Biochemist: The target is a PH domain-containing protein from Pseudomonadota: MQNLQRVTIEFVQTEDRLRMTGADENNKTLLLWFTQRLLILVVTHCSDWLVKTSTKPSVPPETSERTRKEIQAFAQESAKQEIKQEKVVAAEPESKSFLVEEVDLKFGEEGIILTFKANKLALARLTFNDKGMRQWLSIIHGLWKKADWPMTIWPEWIEKKSLGDFDTDQSLH

The starting design is a 66-residue minibinder: SVEIDDEDFELDEDDYDPEDLKALGKNVYLMRITPDGAKLLGNISEKGGRKLTKEEKQKVVEIYNL

Modelled complex:
Amino acid sequence: MQNLQRVTIEFVQTEDRLRMTGADENNKTLLLWFTQRLLILVVTHCSDWLVKTSTKPSVPPETSERTRKEIQAFAQESAKQEIKQEKVVAAEPESKSFLVEEVDLKFGEEGIILTFKANKLALARLTFNDKGMRQWLSIIHGLWKKADWPMTIWPEWIEKKSLGDFDTDQSLH
Amino acid sequence: SVEIDDEDFELDEDDYDPEDLKALGKNVYLMRITPDGAKLLGNISEKGGRKLTKEEKQKVVEIYNL
Repeated sequence: MQNLQRVTIEFVQTEDRLRMTGADENNKTLLLWFTQRLLILVVTHCSDWLVKTSTKPSVPPETSERTRKEIQAFAQESAKQEIKQEKVVAAEPESKSFLVEEVDLKFGEEGIILTFKANKLALARLTFNDKGMRQWLSIIHGLWKKADWPMTIWPEWIEKKSLGDFDTDQSLH
Repeated sequence: SVEIDDEDFELDEDDYDPEDLKALGKNVYLMRITPDGAKLLGNISEKGGRKLTKEEKQKVVEIYNL
């Protein structure tokens, strides 16, 4: 199992799938393919985790729904502004390629770990804090629009300022 | 939404990793997602993990809005 340090995500139109190219600390690369069906569930539960972790105990429970959405939108926009423009992760010629069948989420108050699995094997994992997860979801959200997939799963606080930017092949470091 | 049931699930020994706790904090949970849905499997904050009761699963679902 590889601990991925950097990823590039692309929409591959002919397959109607997202492809994530990841590199570990030794720059060994692999390709992970995601169907829309699986990503709907992954995105939904990761978004719920973000809402909980950003709703600190200091935020009163009686806080209006509008105010909660504004807190999420601000945190999301701040994370998006910090996405760095780095070189894409290019797959090495011998990189293995897998269709992801299962995703394990290990989550707590400080972070979340996604483990990508196929054929009952743990292939690779990504570890996120709040900012990293917001950045990863922001990249996927842009690709979801490019894919012309139904946008109904996305919370309002992520829809703001998803501008018609040129480049959806962003690397996460 | 997360499936809540009373079925006995065994947590794999590899599901617990003490290095993960540094990144995740206290009260670390494991959820498994397939194309058919998501299942909350247990608390993995300690070696060997801990299965959650139906009541505990419901509480985690409410806390994380799962």

Where do they meet?

Structural biologist: The binder's first strand pairs with the backbone of target Val103, Leu105 and Phe107. On one side, binder Met31, Ile33 and Tyr64 reach a helical surface bearing target Leu41, His45 and Trp49. On the other, binder Asp20 and Leu24 meet target Lys106 and Ile113. All structures and binding outcomes here are computed, with no experiment behind them.

Biochemist: With that binder as the baseline, what does I44L+I63K+N65G do?

Structural biologist: Binder Ile44 rests against target Lys106, Ile63 against target Lys52, and Asn65 grazes target Asp48. Predicted affinity is about the same. Leu44 keeps its contact, while Lys63 trades its packing for a salt bridge to target Glu109, perhaps an even exchange.

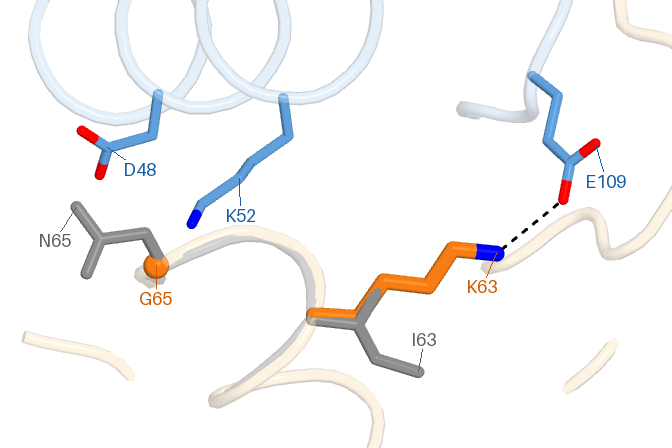
I63K+N65G, old side chains gray and new orange, with target Asp48, Lys52 and Glu109 in blue. The close-ups each come from a single predicted structure, whose polar contacts are dashed; the text follows the consensus of the predictions, so the two can differ.

Biochemist: And V2T+K26E+M31T+Y64F?

Structural biologist: Binder Val2 and Lys26 make little or no contact. Met31 lies against target His45, Leu105 and Phe107, and Tyr64 against target Trp49, Lys52 and Phe107. Predicted binding holds level. Phe64 preserves the ring's packing, Thr31 retains only backbone pairing, and Thr2 hydrogen-bonds to target His45, possibly compensating.

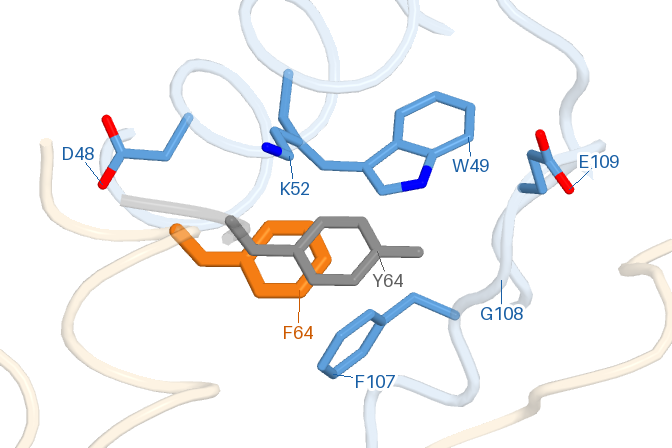
Y64F beside target Trp49, Lys52 and Phe107.

Biochemist: What about N27D+I33V+D36A+L66K?

Structural biologist: Binder Ile33 nestles among target Leu41, Val42, His45 and Leu105, and Asp36 pairs with target Arg37; the other two are peripheral. There is no clear predicted change. The shorter Val33 still reaches target Leu41 and Leu105, and the loop salt bridge that Ala36 loses appears dispensable.

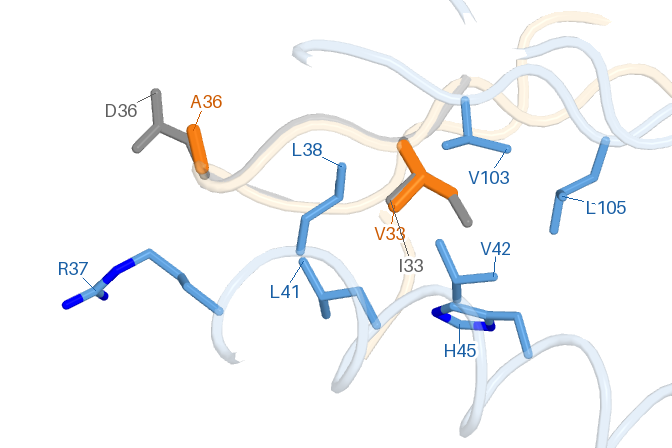
I33V+D36A near target Arg37, Leu41 and Leu105.

Biochemist: How does D14Q+L24Y+G25K+I33Y fare?

Structural biologist: Besides Ile33, this replaces the binder's helical Leu24, which contacts target Lys106 and Gly111 through Ile113, and two marginal loop residues. The predicted loss is large. No reliable bound arrangement emerges. Tyrosine may crowd Ile33's hydrophobic pocket, but no substitution can be singled out.

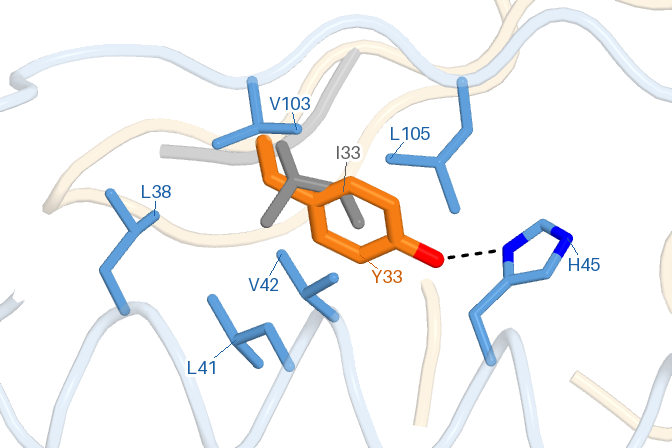
I33Y among target Leu41, Val42, His45 and Leu105.

Biochemist: And D15E+L24F+P35M?

Structural biologist: Leu24 changes again, along with binder Asp15 and Pro35, whose backbones hydrogen-bond to target Lys106 and Arg37 respectively. Predicted affinity hardly moves. Phe24 reaches target Thr127, Met35 keeps proline's contacts, and Glu15 forms a salt bridge with target Lys117. Binder Asp20 loses its bridge to target Lys106, which may offset these additions.

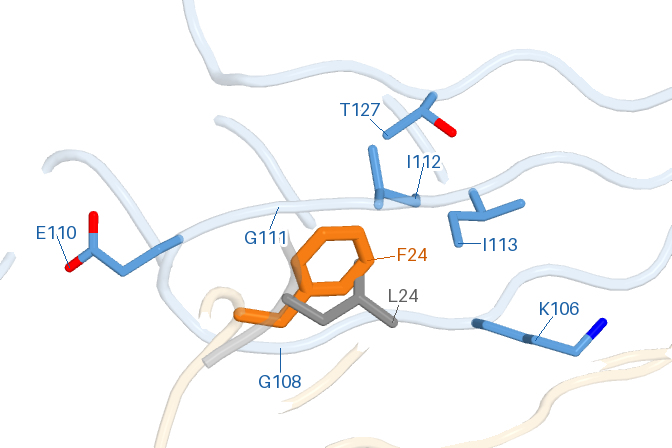
L24F near target Ile113 and Thr127.

Biochemist: What happens with L24Y+R32S+P35H+I44Q?

Structural biologist: Alongside three packing residues already described, this replaces binder Arg32, which bridges target Glu102 and Asp104. The candidate is predicted to bind more weakly. Tyr24 and His35 still pack, but Gln44 loses contact and Ser32 offers just a hydrogen bond to target Glu102. Removing positive charge from beside that acidic strand is a plausible cause.

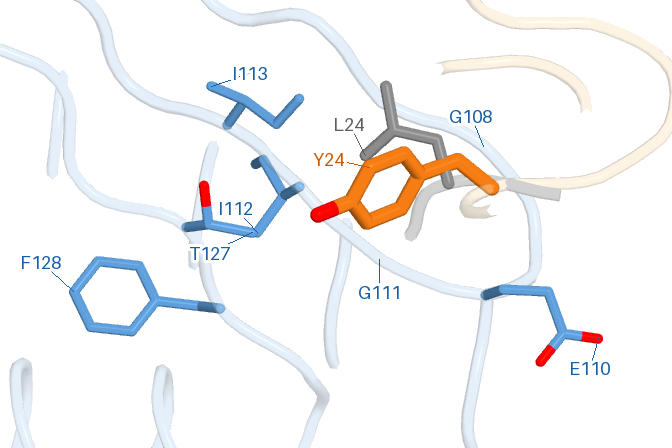
L24Y beside target Gly111, Ile113 and Thr127.

Biochemist: And D15S+M31F+L40V+L66W?

Structural biologist: Binder Met31 and Leu40 both lean on target Phe107, which the terminal Leu66 only brushes, and Asp15 bonds to target Lys106. Predicted binding is essentially unchanged. Phe31 keeps methionine's contacts, and Trp66 spreads over target His45, Asp48 and Phe107, perhaps balancing what Ser15 and Val40 give up.

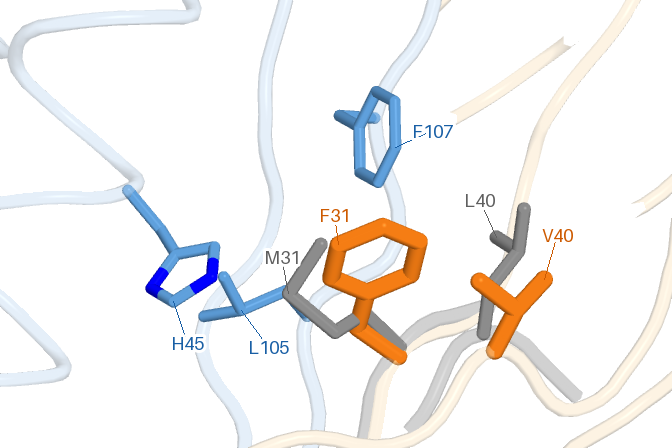
M31F+L40V with target His45, Leu105 and Phe107.

Biochemist: What of M31L+L40D+I63V?

Structural biologist: Binder Met31 and Leu40 share target Phe107, while Ile63 meets target Lys52. Predicted affinity stays similar. Those contacts all disappear, although Leu31 holds on to target His45 and Leu105. The contacts do not explain this tolerance.

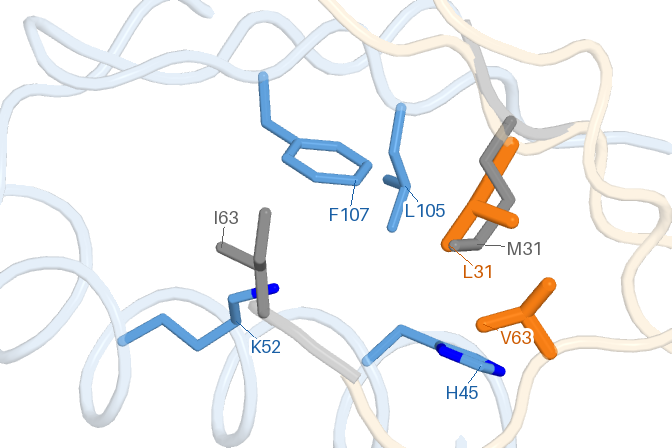
M31L+I63V near target His45, Lys52 and Phe107.

Biochemist: How about D20T+L24S+K26R+N65Q?

Structural biologist: Binder Asp20 bridges target Lys106 and Arg125 and, like Leu24, touches target Ile113; Lys26 and Asn65 contribute little contact. This is a predicted loss. Thr20 and Ser24 scarcely reach the target, and a new salt bridge from Arg26 to target Glu109 apparently cannot make up for the loosened helix.

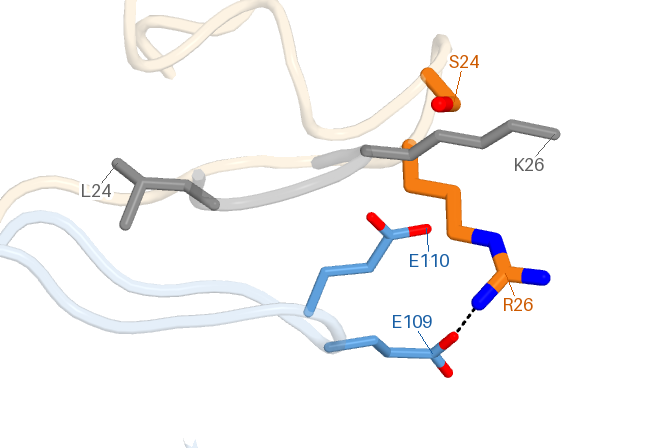
L24S+K26R near target Glu109 and Glu110, with the old binder laid onto the new pose.

Biochemist: And S1H+L24S+L30F+I33V?

Structural biologist: Binder Ser1 skims target His45, Leu30 rests on target Asp104, and Leu24 and Ile33 occupy their hydrophobic patches. Predicted affinity is lower. Ser24 hydrogen-bonds to the target backbone, Phe30 adds target Lys106, and Val33 loses target Val42 and His45. Since Val33 is tolerated in another candidate, thinning both patches together may be the problem.

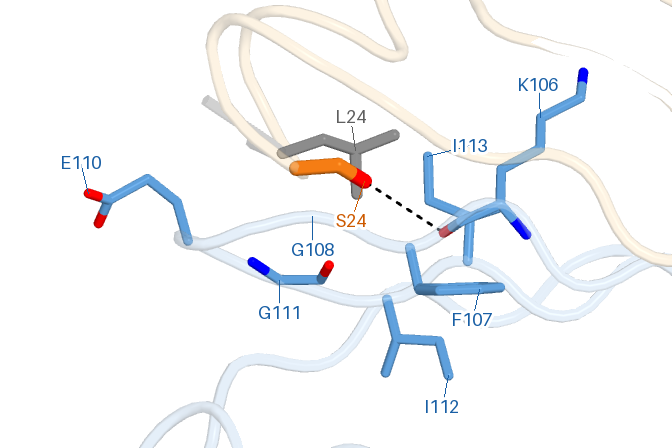
L24S beside target Lys106, Gly111 and Ile113.

Biochemist: What does D20Y+P35Y+G37Y do?

Structural biologist: Binder Asp20 holds its salt bridges, Pro35 meets target Arg37, and Gly37 lies near target Leu41. The candidate is predicted to bind far more weakly. Each tyrosine finds packing, Tyr20 against target Ile113 and Arg125, but Asp20's bridges and the backbone bond to target Arg37 vanish. Bulk seems a poor replacement for those polar links.

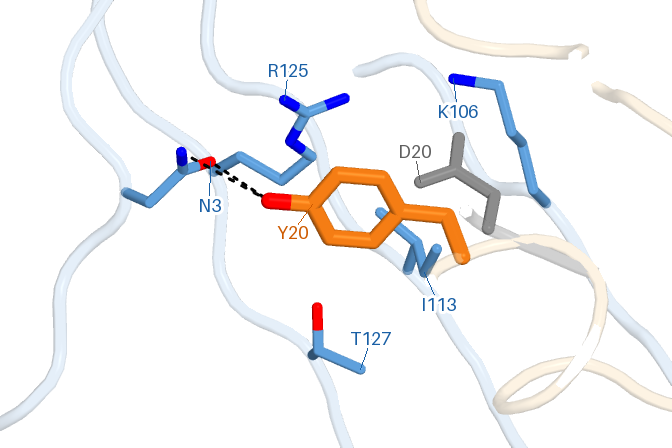
D20Y among target Asn3, Lys106, Ile113 and Arg125.

Biochemist: And L24F+N27Y+T34N?

Structural biologist: Binder Leu24 covers target Ile113, Asn27 grazes target Phe107 and Gly108, and Thr34 contacts target Glu102. A large predicted loss follows, with no dependable complex to interpret. Phe24 is tolerated elsewhere, so suspicion falls on Tyr27, Asn34 or the combination.

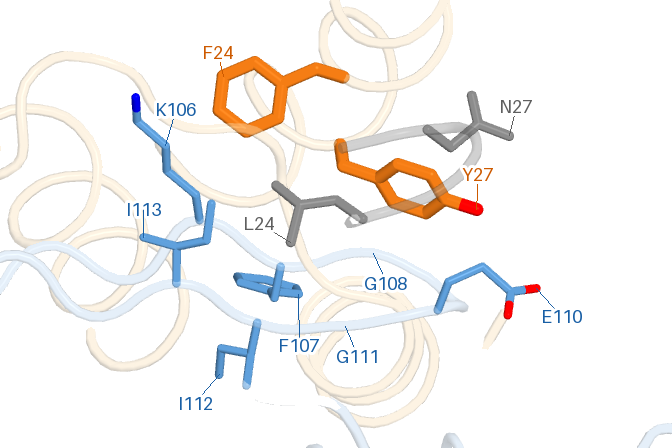
L24F+N27Y laid onto the earlier design's pose, near target Phe107, Gly108 and Ile113.

Biochemist: What about M31K+T34H+A38E?

Structural biologist: Binder Met31 and Ala38 sit against target His45, and Thr34 against target Glu102. Predicted affinity is lower. His34 keeps its contact, while Lys31 and Glu38 hydrogen-bond to target His45, but position 31 no longer packs against target Leu105 or Phe107. Thr31 sheds that packing too without a predicted loss, so placing charges in this largely hydrophobic region may be the cost.

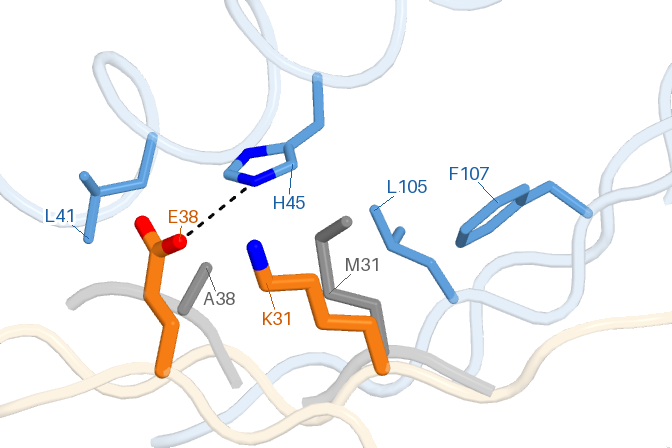
M31K+A38E near target His45, Leu105 and Phe107.

Biochemist: And I4F+I63K+N65G?

Structural biologist: In the baseline, still the starting design, binder Ile4 has no stable target contact, Ile63 meets target Lys52, and Asn65 grazes target Asp48. This is a predicted gain and becomes the baseline. Lys63 both packs and pairs with target Glu109, binder Val60 reaches target Phe107, and binder Tyr64 shifts toward target Thr53 and Gly108. The second helix may sit better. Yet I63K+N65G is neutral alongside I44L, so Phe4, which also lacks stable contact, or keeping Ile44 seems to matter.

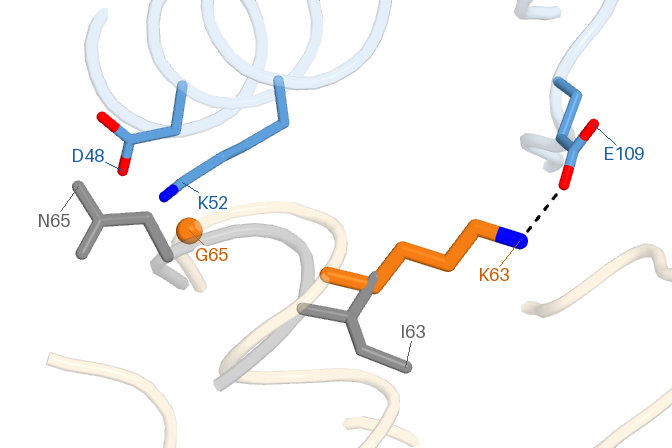
I63K+N65G with target Asp48, Lys52 and Glu109.

Biochemist: How does F4H+N27E+P35K+L66F compare?

Structural biologist: Binder Phe4 and Asn27 make little or no contact, Pro35 meets target Arg37, and Leu66 now rests on target Phe107. The candidate is predicted to bind more tightly, and all four substitutions enter the baseline. Phe66 spans target His45 and Phe107, while Lys35 keeps proline's contacts. Broader aromatic packing is a plausible reason, though it is not isolated.

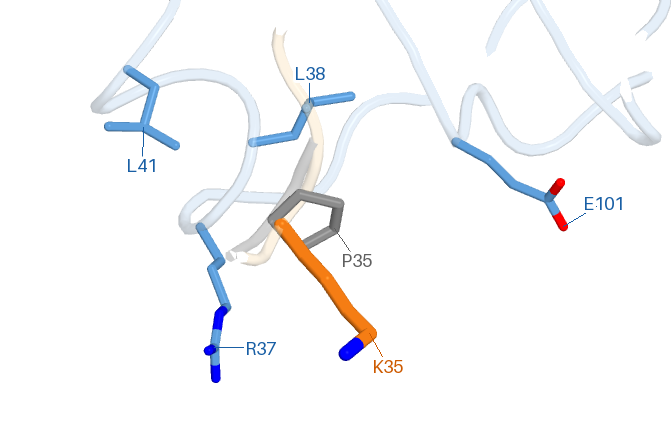
P35K beside target Arg37 and Leu38.

Biochemist: And V2E+L24A+K35R+E62Q?

Structural biologist: Binder Leu24 covers target Ile113 and its neighbours, Lys35 meets target Arg37, and the other two are peripheral. Predicted affinity is comparable, so the baseline stays. Arg35 keeps its contacts despite the nearby like charge. Ala24 loses packing but bonds to the backbone of target Glu109 through Gly111, suggesting leucine is not essential in this background.

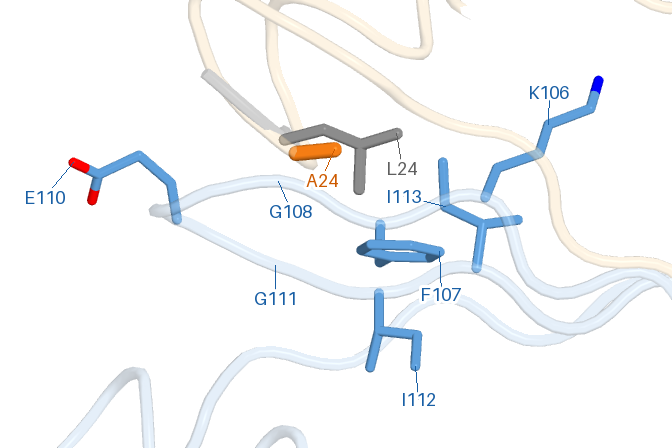
L24A near target Glu110, Gly111 and Ile113.

Biochemist: What about K35P+N43G+I44T+F66L?

Structural biologist: Binder Lys35 touches target Arg37, Ile44 target Lys106, and Phe66 target His45 and Phe107; Asn43 has no stable target partner. Predicted affinity is much lower. Pro35 retains its contacts, but Thr44 disengages, Leu66 loses target His45, and binder Asp20 slips off target Ile113. Lost packing may combine with glycine loosening the binder's second strand.

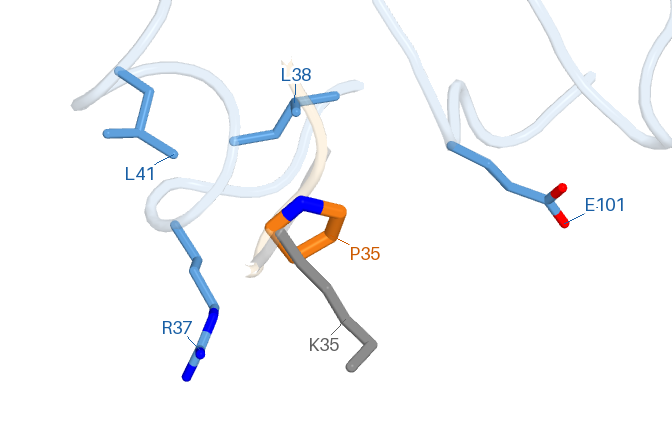
K35P beside target Arg37 and Leu38.

Biochemist: Which design comes out best overall?

Structural biologist: The predictions favor the one carrying I4H+N27E+P35K+I63K+N65G+L66F relative to the start: SVEHDDEDFELDEDDYDPEDLKALGKEVYLMRITKDGAKLLGNISEKGGRKLTKEEKQKVVEKYGF

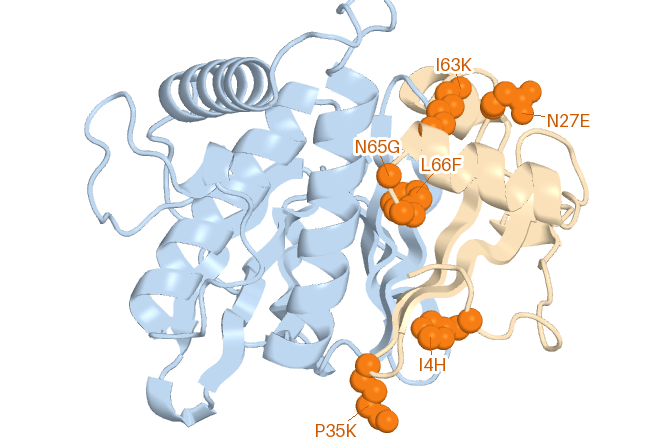
The final complex, target pale blue and binder pale orange, with side chains changed from the start as orange spheres.

Biochemist: So what does this target want from a binder?

Structural biologist: The predictions favor a strand paired along target Val103 to Phe107, with an uncharged side chain at binder position 31, a branched aliphatic one at 33, and Arg32 facing target Glu102 and Asp104. Around that strand, they favor binder Asp20 between target Lys106 and Arg125, Lys63 by target Glu109, an aliphatic residue at binder position 44, and aromatic rings at 64 and 66 around target Phe107.

Binder position 24 depends on context: leucine, phenylalanine and alanine can each be accommodated, whereas serine and tyrosine appear only in predicted losses. The predictions also argue against tyrosine at 33, charges at 31 and 38 together, polar residues at 44, and removing the charge at 20 or 32. Every candidate combines substitutions, so each of these preferences remains an inference.